A lysine, its long hydrocarbon stem tipped with a positive charge, stood beside a patch of nonpolar helical residues on the target, the bacterial ribonuclease VapC. A nanobody directed at this surface was mutated stepwise, and each design was compared with the best so far, the incumbent. All structures and outcomes described here were predicted, not measured.

Target sequence: MPLFDTDVLIDILRGKAGAKEAVLKYSGMENLISVITYGEILFGMREHEDEKTLMFLNAFKTVGVEKETAEIALDIKRRSKGHSLELYDCLIAAIAIKRNIPLITRNKKHYPDKRVRVITPEY

Starting nanobody: QVQLVESGGALVQPGGSLRLSCAASGFTSSPVILRWYRQAPGKEREWVAGMLTFDGHTSYEDSVKGRFTISRDDARNTVYLQMNSLKPEDTAVYYCNVISQTSYWGQGTQVTVSS

Residues were numbered sequentially along each chain, without an antibody scheme. Initially, the binder's CDR2 lay around target Lys20, CDR1 reached target Leu24 and Ala59, and CDR3 formed backbone hydrogen bonds with target Met29 and Asn58.

## Design 1

D55R and S59N altered binder Asp55, salt-bridged to target Lys20, and Ser59, which rested on target Glu21. The result was expected to be a far weaker binder than the starting design. No reliable pose emerged, although an arginine near the lysine might have been repelled.

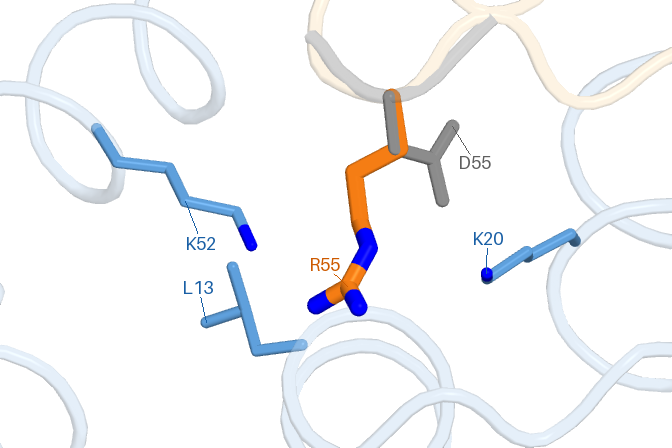
D55R overlaid on the earlier pose, with the old side chain gray, the new one orange, and target Leu13, Lys20 and Lys52 blue. Here and below, any dashes link polar atoms that lie close in one sampled model; the text follows the consensus of the predictions, so the two can differ.

## Design 2

G50S enlarged binder Gly50, which grazed target Leu24, while D55S replaced the partner of target Lys20. A much weaker binder was expected. The nanobody could not be placed with confidence, so crowding at position 50 could not be distinguished from loss of the charge.

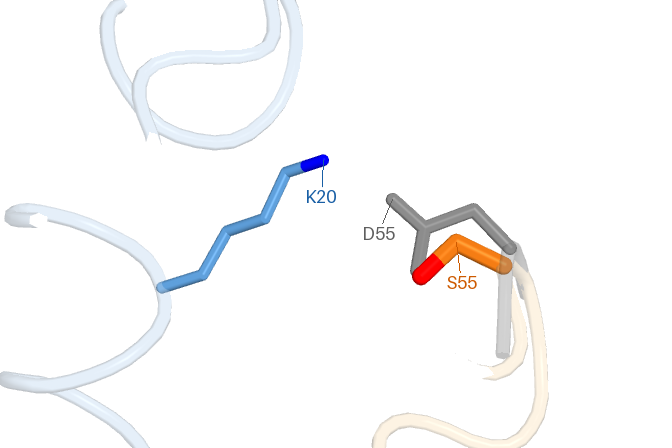
D55S overlaid on the earlier pose, beside target Lys20.

## Design 3

S30W and L52Y changed binder Ser30, which brushed target Met55, and Leu52, which lay against target Lys20, Val23 and Leu24. This design was expected to bind far more weakly. The tryptophan found no steady partner. The tyrosine kept the leucine's contacts and hydrogen-bonded to the target Lys20 backbone, but neighboring binder residues lost packing, suggesting an awkward fit.

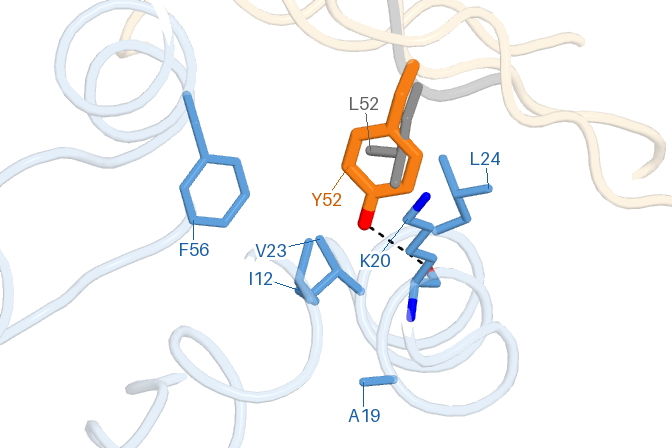
L52Y among target Ile12, Lys20, Val23, Leu24 and Phe56.

## Design 4

R35H, F54A and S59G shortened three binder residues. Arg35 had hydrogen-bonded to the target backbone at Leu24 and Ser27, Phe54 had covered target Ile12, Lys52 and Phe56, and Ser59 had met target Glu21. Expected to be a stronger binder, this design became the incumbent, carrying all three mutations forward.

Binder His35 hydrogen-bonded to target Ser27, while Ala54 had no steady contact and Gly59 only skimmed target Leu24. New hydrogen bonds joined binder Tyr37 and Trp47 to the target backbone, and binder His57 to target Glu21, although some other contacts lapsed. Together, the smaller residues may have let the nanobody settle differently.

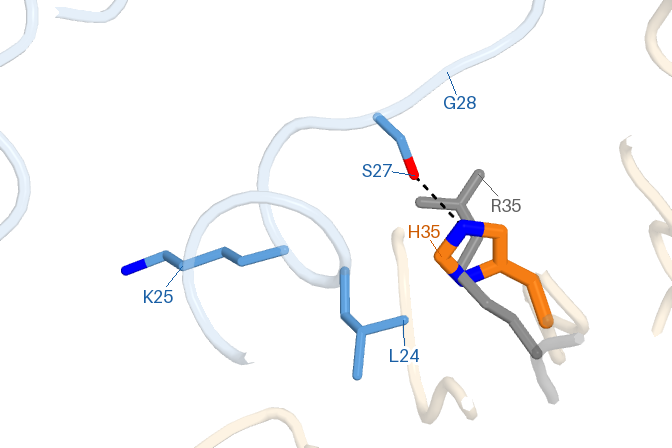
R35H beside target Leu24, Lys25, Ser27 and Gly28.

## Design 5

T58I replaced binder Thr58, at the fringe of target Glu21 and Leu24, and I99L reshaped Ile99, which leaned on target Ala59. The pair was expected to give a far weaker binder than design 4. Binder Ile58 remained peripheral, Leu99 only grazed target Asn31 and Ala59, and binder His57 lost its hydrogen bond. Moving the branch point at 99 may have loosened the fit.

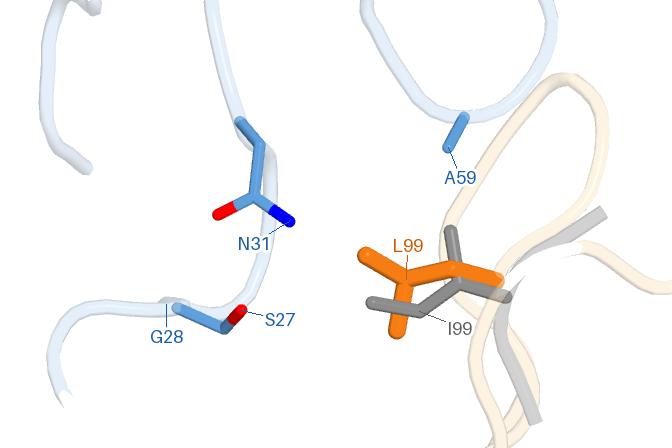
I99L near target Ser27, Gly28, Asn31 and Ala59.

## Design 6

G50N, L52A and S100T came together. Binder Gly50 had skimmed target Leu24, binder Leu52 had pressed on target Lys20 and Leu24, and binder Ser100 had brushed target Asn58 and Ala59. Much weaker binding was expected, and no dependable pose was found. Added bulk at 50 and lost nonpolar surface at 52 were both plausible causes.

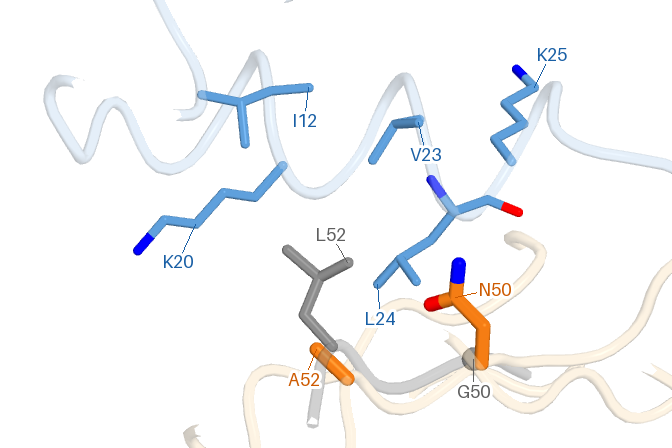
L52A and G50N overlaid on the earlier pose, near target Lys20, Val23 and Leu24.

## Design 7

I33P removed binder Ile33 from against target Ala59, and S100K replaced a serine lightly touching target Asn58 and Ala59. The expectation was a far weaker binder. Both new residues made only glancing contacts. Despite gains elsewhere, binder Tyr37 and Trp47 lost their hydrogen bonds to the target backbone, perhaps because proline's constrained ring shifted the binding face.

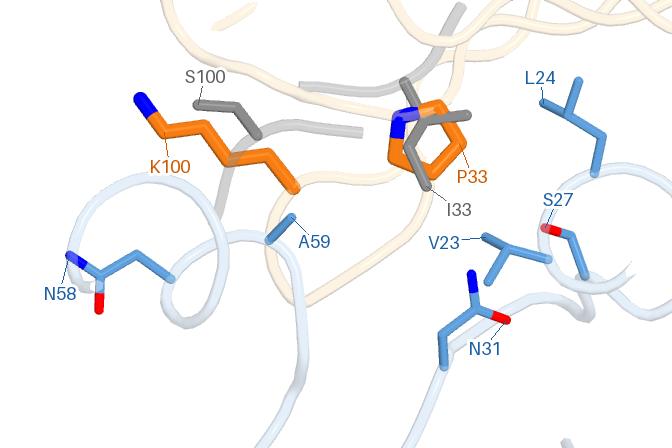
I33P and S100K with target Leu24, Ser27, Asn31, Asn58 and Ala59.

## Design 8

I33V trimmed the binder isoleucine on target Ala59, while L52W enlarged the leucine on target Lys20 and Leu24. The design was expected to bind about as well as the incumbent, which stayed. Binder Trp52 spread across target Ile12, Lys20, Val23, Leu24, Phe56 and Ala59 and hydrogen-bonded to the Lys20 backbone. However, binder Val33 scarcely reached the target, and Trp47 and His57 lost hydrogen bonds, so gains and losses may have canceled.

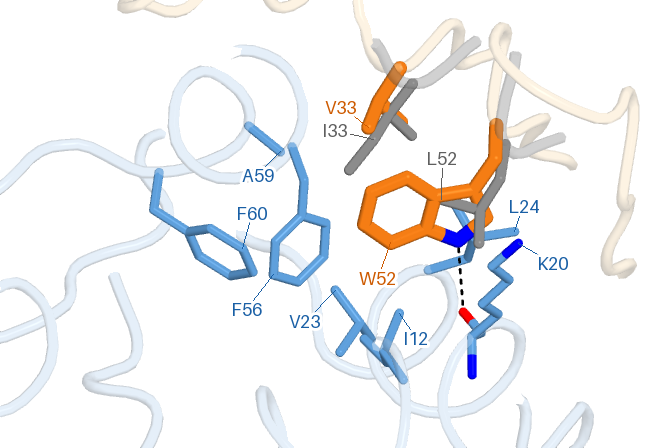
L52W and I33V against target Ile12, Lys20, Val23, Leu24, Phe56 and Ala59.

## Design 9

I33P and Q101G replaced binder residues that rested on target Ala59 and Asn58, respectively. This nanobody was expected to be a much weaker binder. It had no trustworthy pose, possibly because both mutations changed backbone flexibility while removing packing surface.

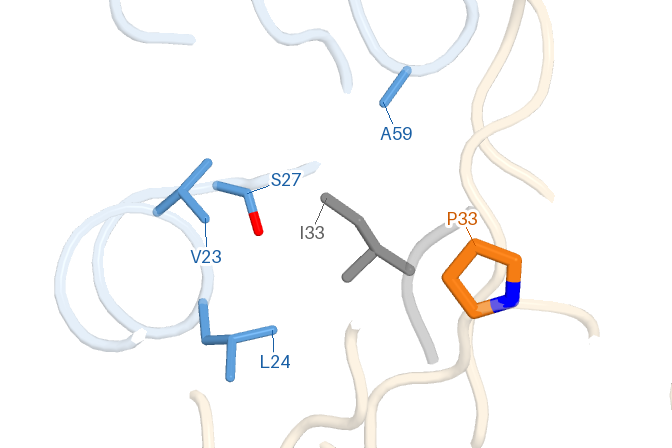
I33P overlaid on the earlier pose, near target Val23, Leu24, Ser27 and Ala59.

## Design 10

H35F exchanged the binder histidine hydrogen-bonded to target Ser27, and I99T the isoleucine on target Ala59. A far weaker binder was expected. Binder Phe35 lay against target Leu24 and Ser27, and binder Thr99 still met target Ala59, but the bond from binder His57 to target Glu21 disappeared. Phenylalanine's inability to replace the histidine's hydrogen bond may have contributed.

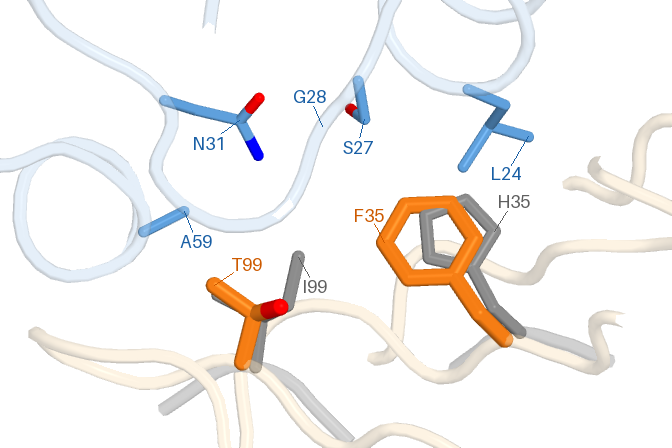
H35F and I99T with target Leu24, Ser27, Asn31 and Ala59.

## Design 11

L52W again replaced the binder leucine on target Lys20 and Leu24, now alongside T102E, at a threonine with no stable contact. The combination was expected to be a stronger binder and became the incumbent, with both mutations retained.

Binder Trp52 made the same broad contacts and backbone hydrogen bond as in design 8. This time binder Ile33 was present and gained packing on target Leu24, while binder His57 kept its hydrogen bond. The large indole probably suited the nonpolar patch when these neighbors stayed engaged. Binder Glu102 sat near the like-charged target Glu30, a contact that explained no benefit.

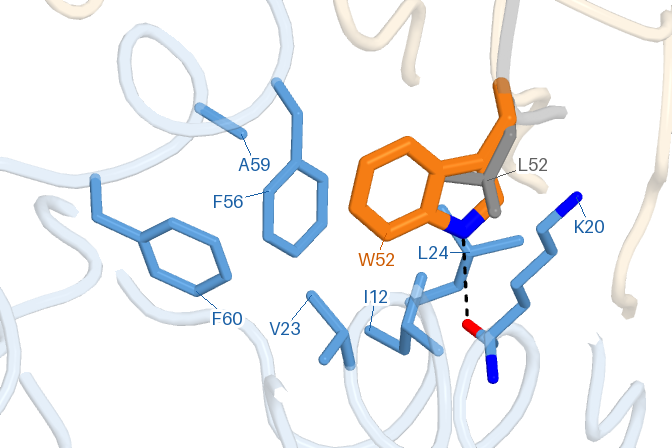
L52W among target Ile12, Lys20, Val23, Leu24, Phe56 and Ala59.

## Design 12

H35W, W52K and T58Y changed the binder's histidine on target Leu24 and Ser27, its tryptophan on the nonpolar patch, and its threonine bordering target Glu21 and Leu24. Binding was expected to be far weaker than for design 11. No pose was convincing, perhaps because of charge on the patch or crowding at position 35.

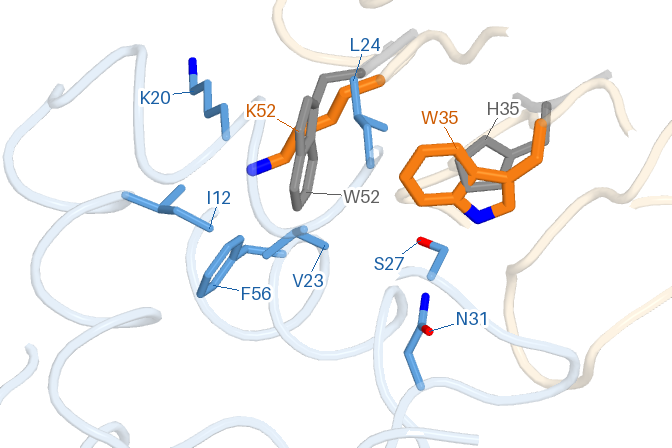
W52K and H35W overlaid on the earlier pose, near target Lys20, Leu24, Ser27 and Phe56.

## Design 13

V32M, W52K and S103Y replaced the binder's valine on target Asn58 and Ala59, its patch-covering tryptophan, and its serine hydrogen-bonded to the target Met29 backbone. The outcome was expected to be a much weaker binder, with no secure placement. Lysine at 52, shared with design 12, plausibly clashed with a greasy surface beside target Lys20.

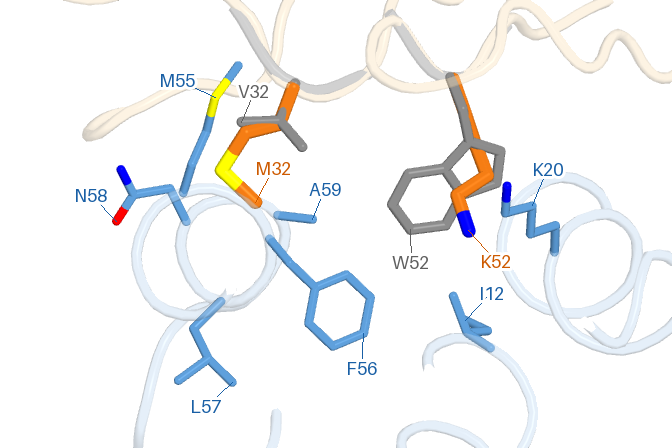
W52K and V32M overlaid on the earlier pose, near target Lys20, Phe56, Asn58 and Ala59.

## Design 14

W52Y reduced the binder ring spanning the patch, and S100Q lengthened a serine that grazed target Asn58. They were expected to yield a far weaker binder. The glutamine remained marginal. The tyrosine kept the backbone hydrogen bond but packed only against target Lys20 and Leu24, suggesting that this bond could not substitute for the indole's reach.

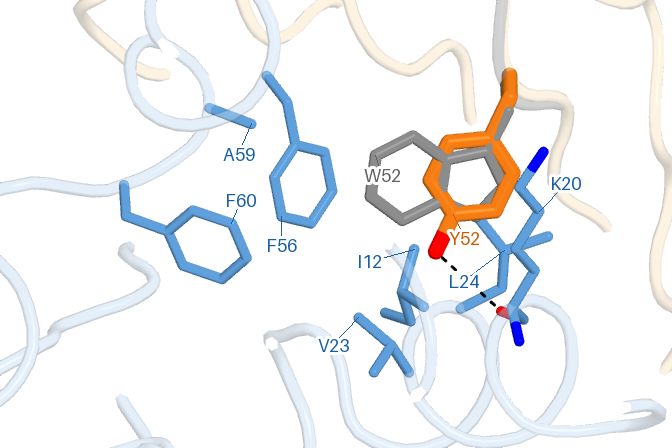
W52Y with target Ile12, Lys20, Val23, Leu24, Phe56 and Ala59.

## Design 15

V32I extended the binder valine on target Asn58 and Ala59, and G50Y replaced the glycine near target Leu24. Far weaker binding was expected. No reliable complex emerged, as with the earlier replacements of binder Gly50, which hinted at little room there.

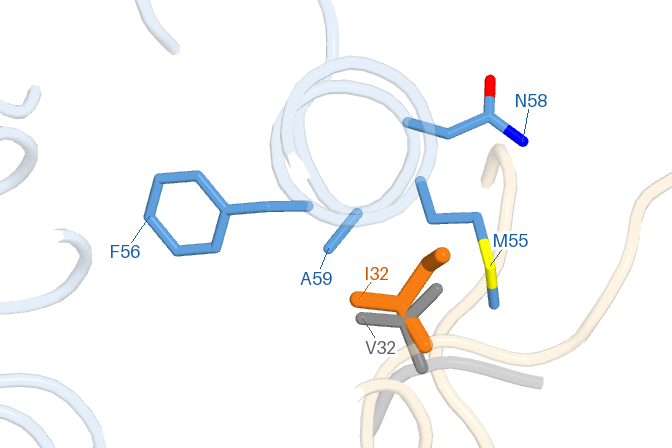
V32I overlaid on the earlier pose, beside target Met55, Phe56, Asn58 and Ala59.

## Design 16

S29G, D55L and T58S altered the binder's serine skimming target Asn58, its aspartate paired with target Lys20, and its threonine bordering target Glu21 and Leu24. Neither a stronger nor a weaker binder was expected, and the incumbent remained. Binder Gly29 had no steady contact and Ser58 stayed peripheral. Binder Leu55 packed against target Lys20 and hydrogen-bonded to it through its own backbone, apparently compensating for the salt bridge.

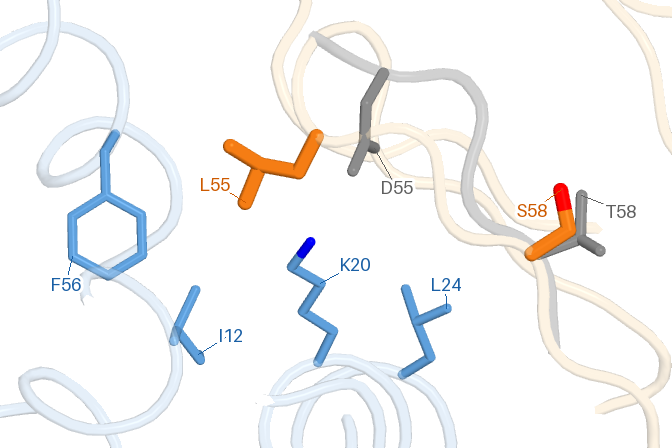
D55L and T58S near target Ile12, Lys20, Leu24 and Phe56.

## Design 17

V32S, T53K and Q101D changed the binder's valine on target Asn58 and Ala59, a threonine without steady contact, and the glutamine that held target Asn58 through packing and a backbone hydrogen bond. This design was expected to be a far weaker binder. Binder Ser32 retained only target Ala59, and neither of the other new residues engaged steadily. Releasing target Asn58 from both sides was a likely cost.

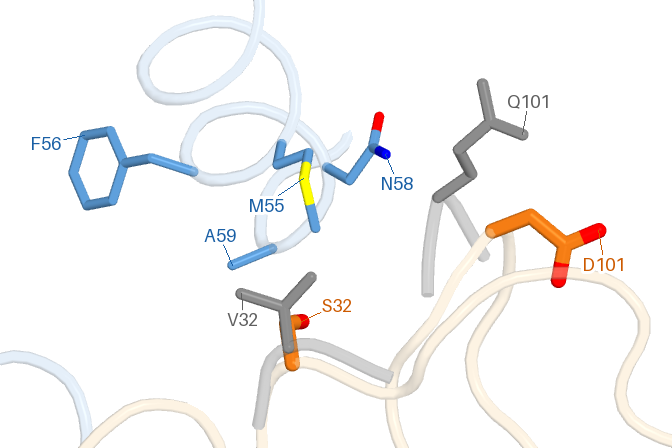
V32S and Q101D beside target Met55, Phe56, Asn58 and Ala59.

## Design 18

P31A and G50T replaced binder residues lightly touching target Met55 and Leu24, respectively. A much weaker binder was expected, and its pose was uncertain. Crowding at position 50 was again plausible, although that position was never mutated alone.

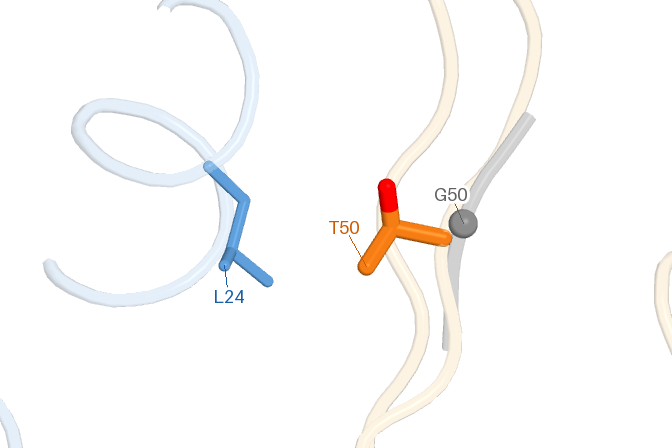
G50T overlaid on the earlier pose, beside target Leu24.

## The final design

Design 11 was the best overall and was expected to be a far stronger binder than the starting nanobody. It carried R35H, L52W, F54A, S59G and T102E, and its interface was predicted with confidence.

Final sequence: QVQLVESGGALVQPGGSLRLSCAASGFTSSPVILHWYRQAPGKEREWVAGMWTADGHTGYEDSVKGRFTISRDDARNTVYLQMNSLKPEDTAVYYCNVISQESYWGQGTQVTVSS

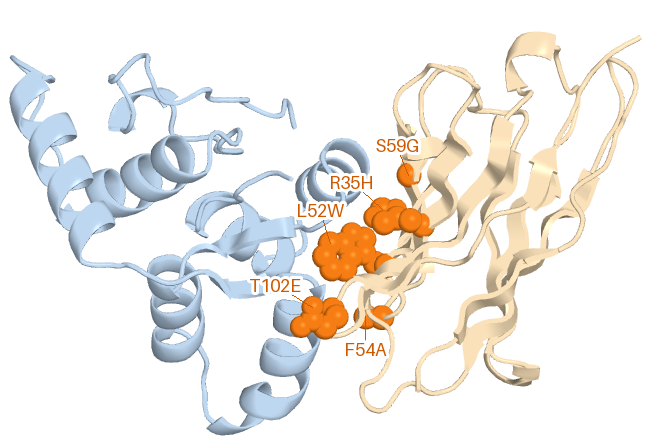
The final complex, with the target pale blue, the binder pale orange, and side chains that differ from the start as orange spheres.

The predictions favored a binder with tryptophan at 52, covering the target's nonpolar patch and hydrogen-bonding to its Lys20 backbone. Branched nonpolar residues at binder positions 32, 33 and 99 surrounded target Ala59, while binder His35 and His57 supplied hydrogen bonds to target Ser27 and Glu21. Binder Gln101 and Ser103 held the target backbone at Asn58 and Met29, and framework Trp47 and Trp105 added packing. Binder position 55 accepted aspartate or leucine against target Lys20, and small residues served at 54 and 59.

Because mutations always came in groups, the warnings remained inferences. The predictions disfavored designs that replaced binder Gly50, put alanine, lysine or tyrosine at 52, introduced proline at 33 or a larger ring at 35, or disturbed Val32, Ile99 or Gln101.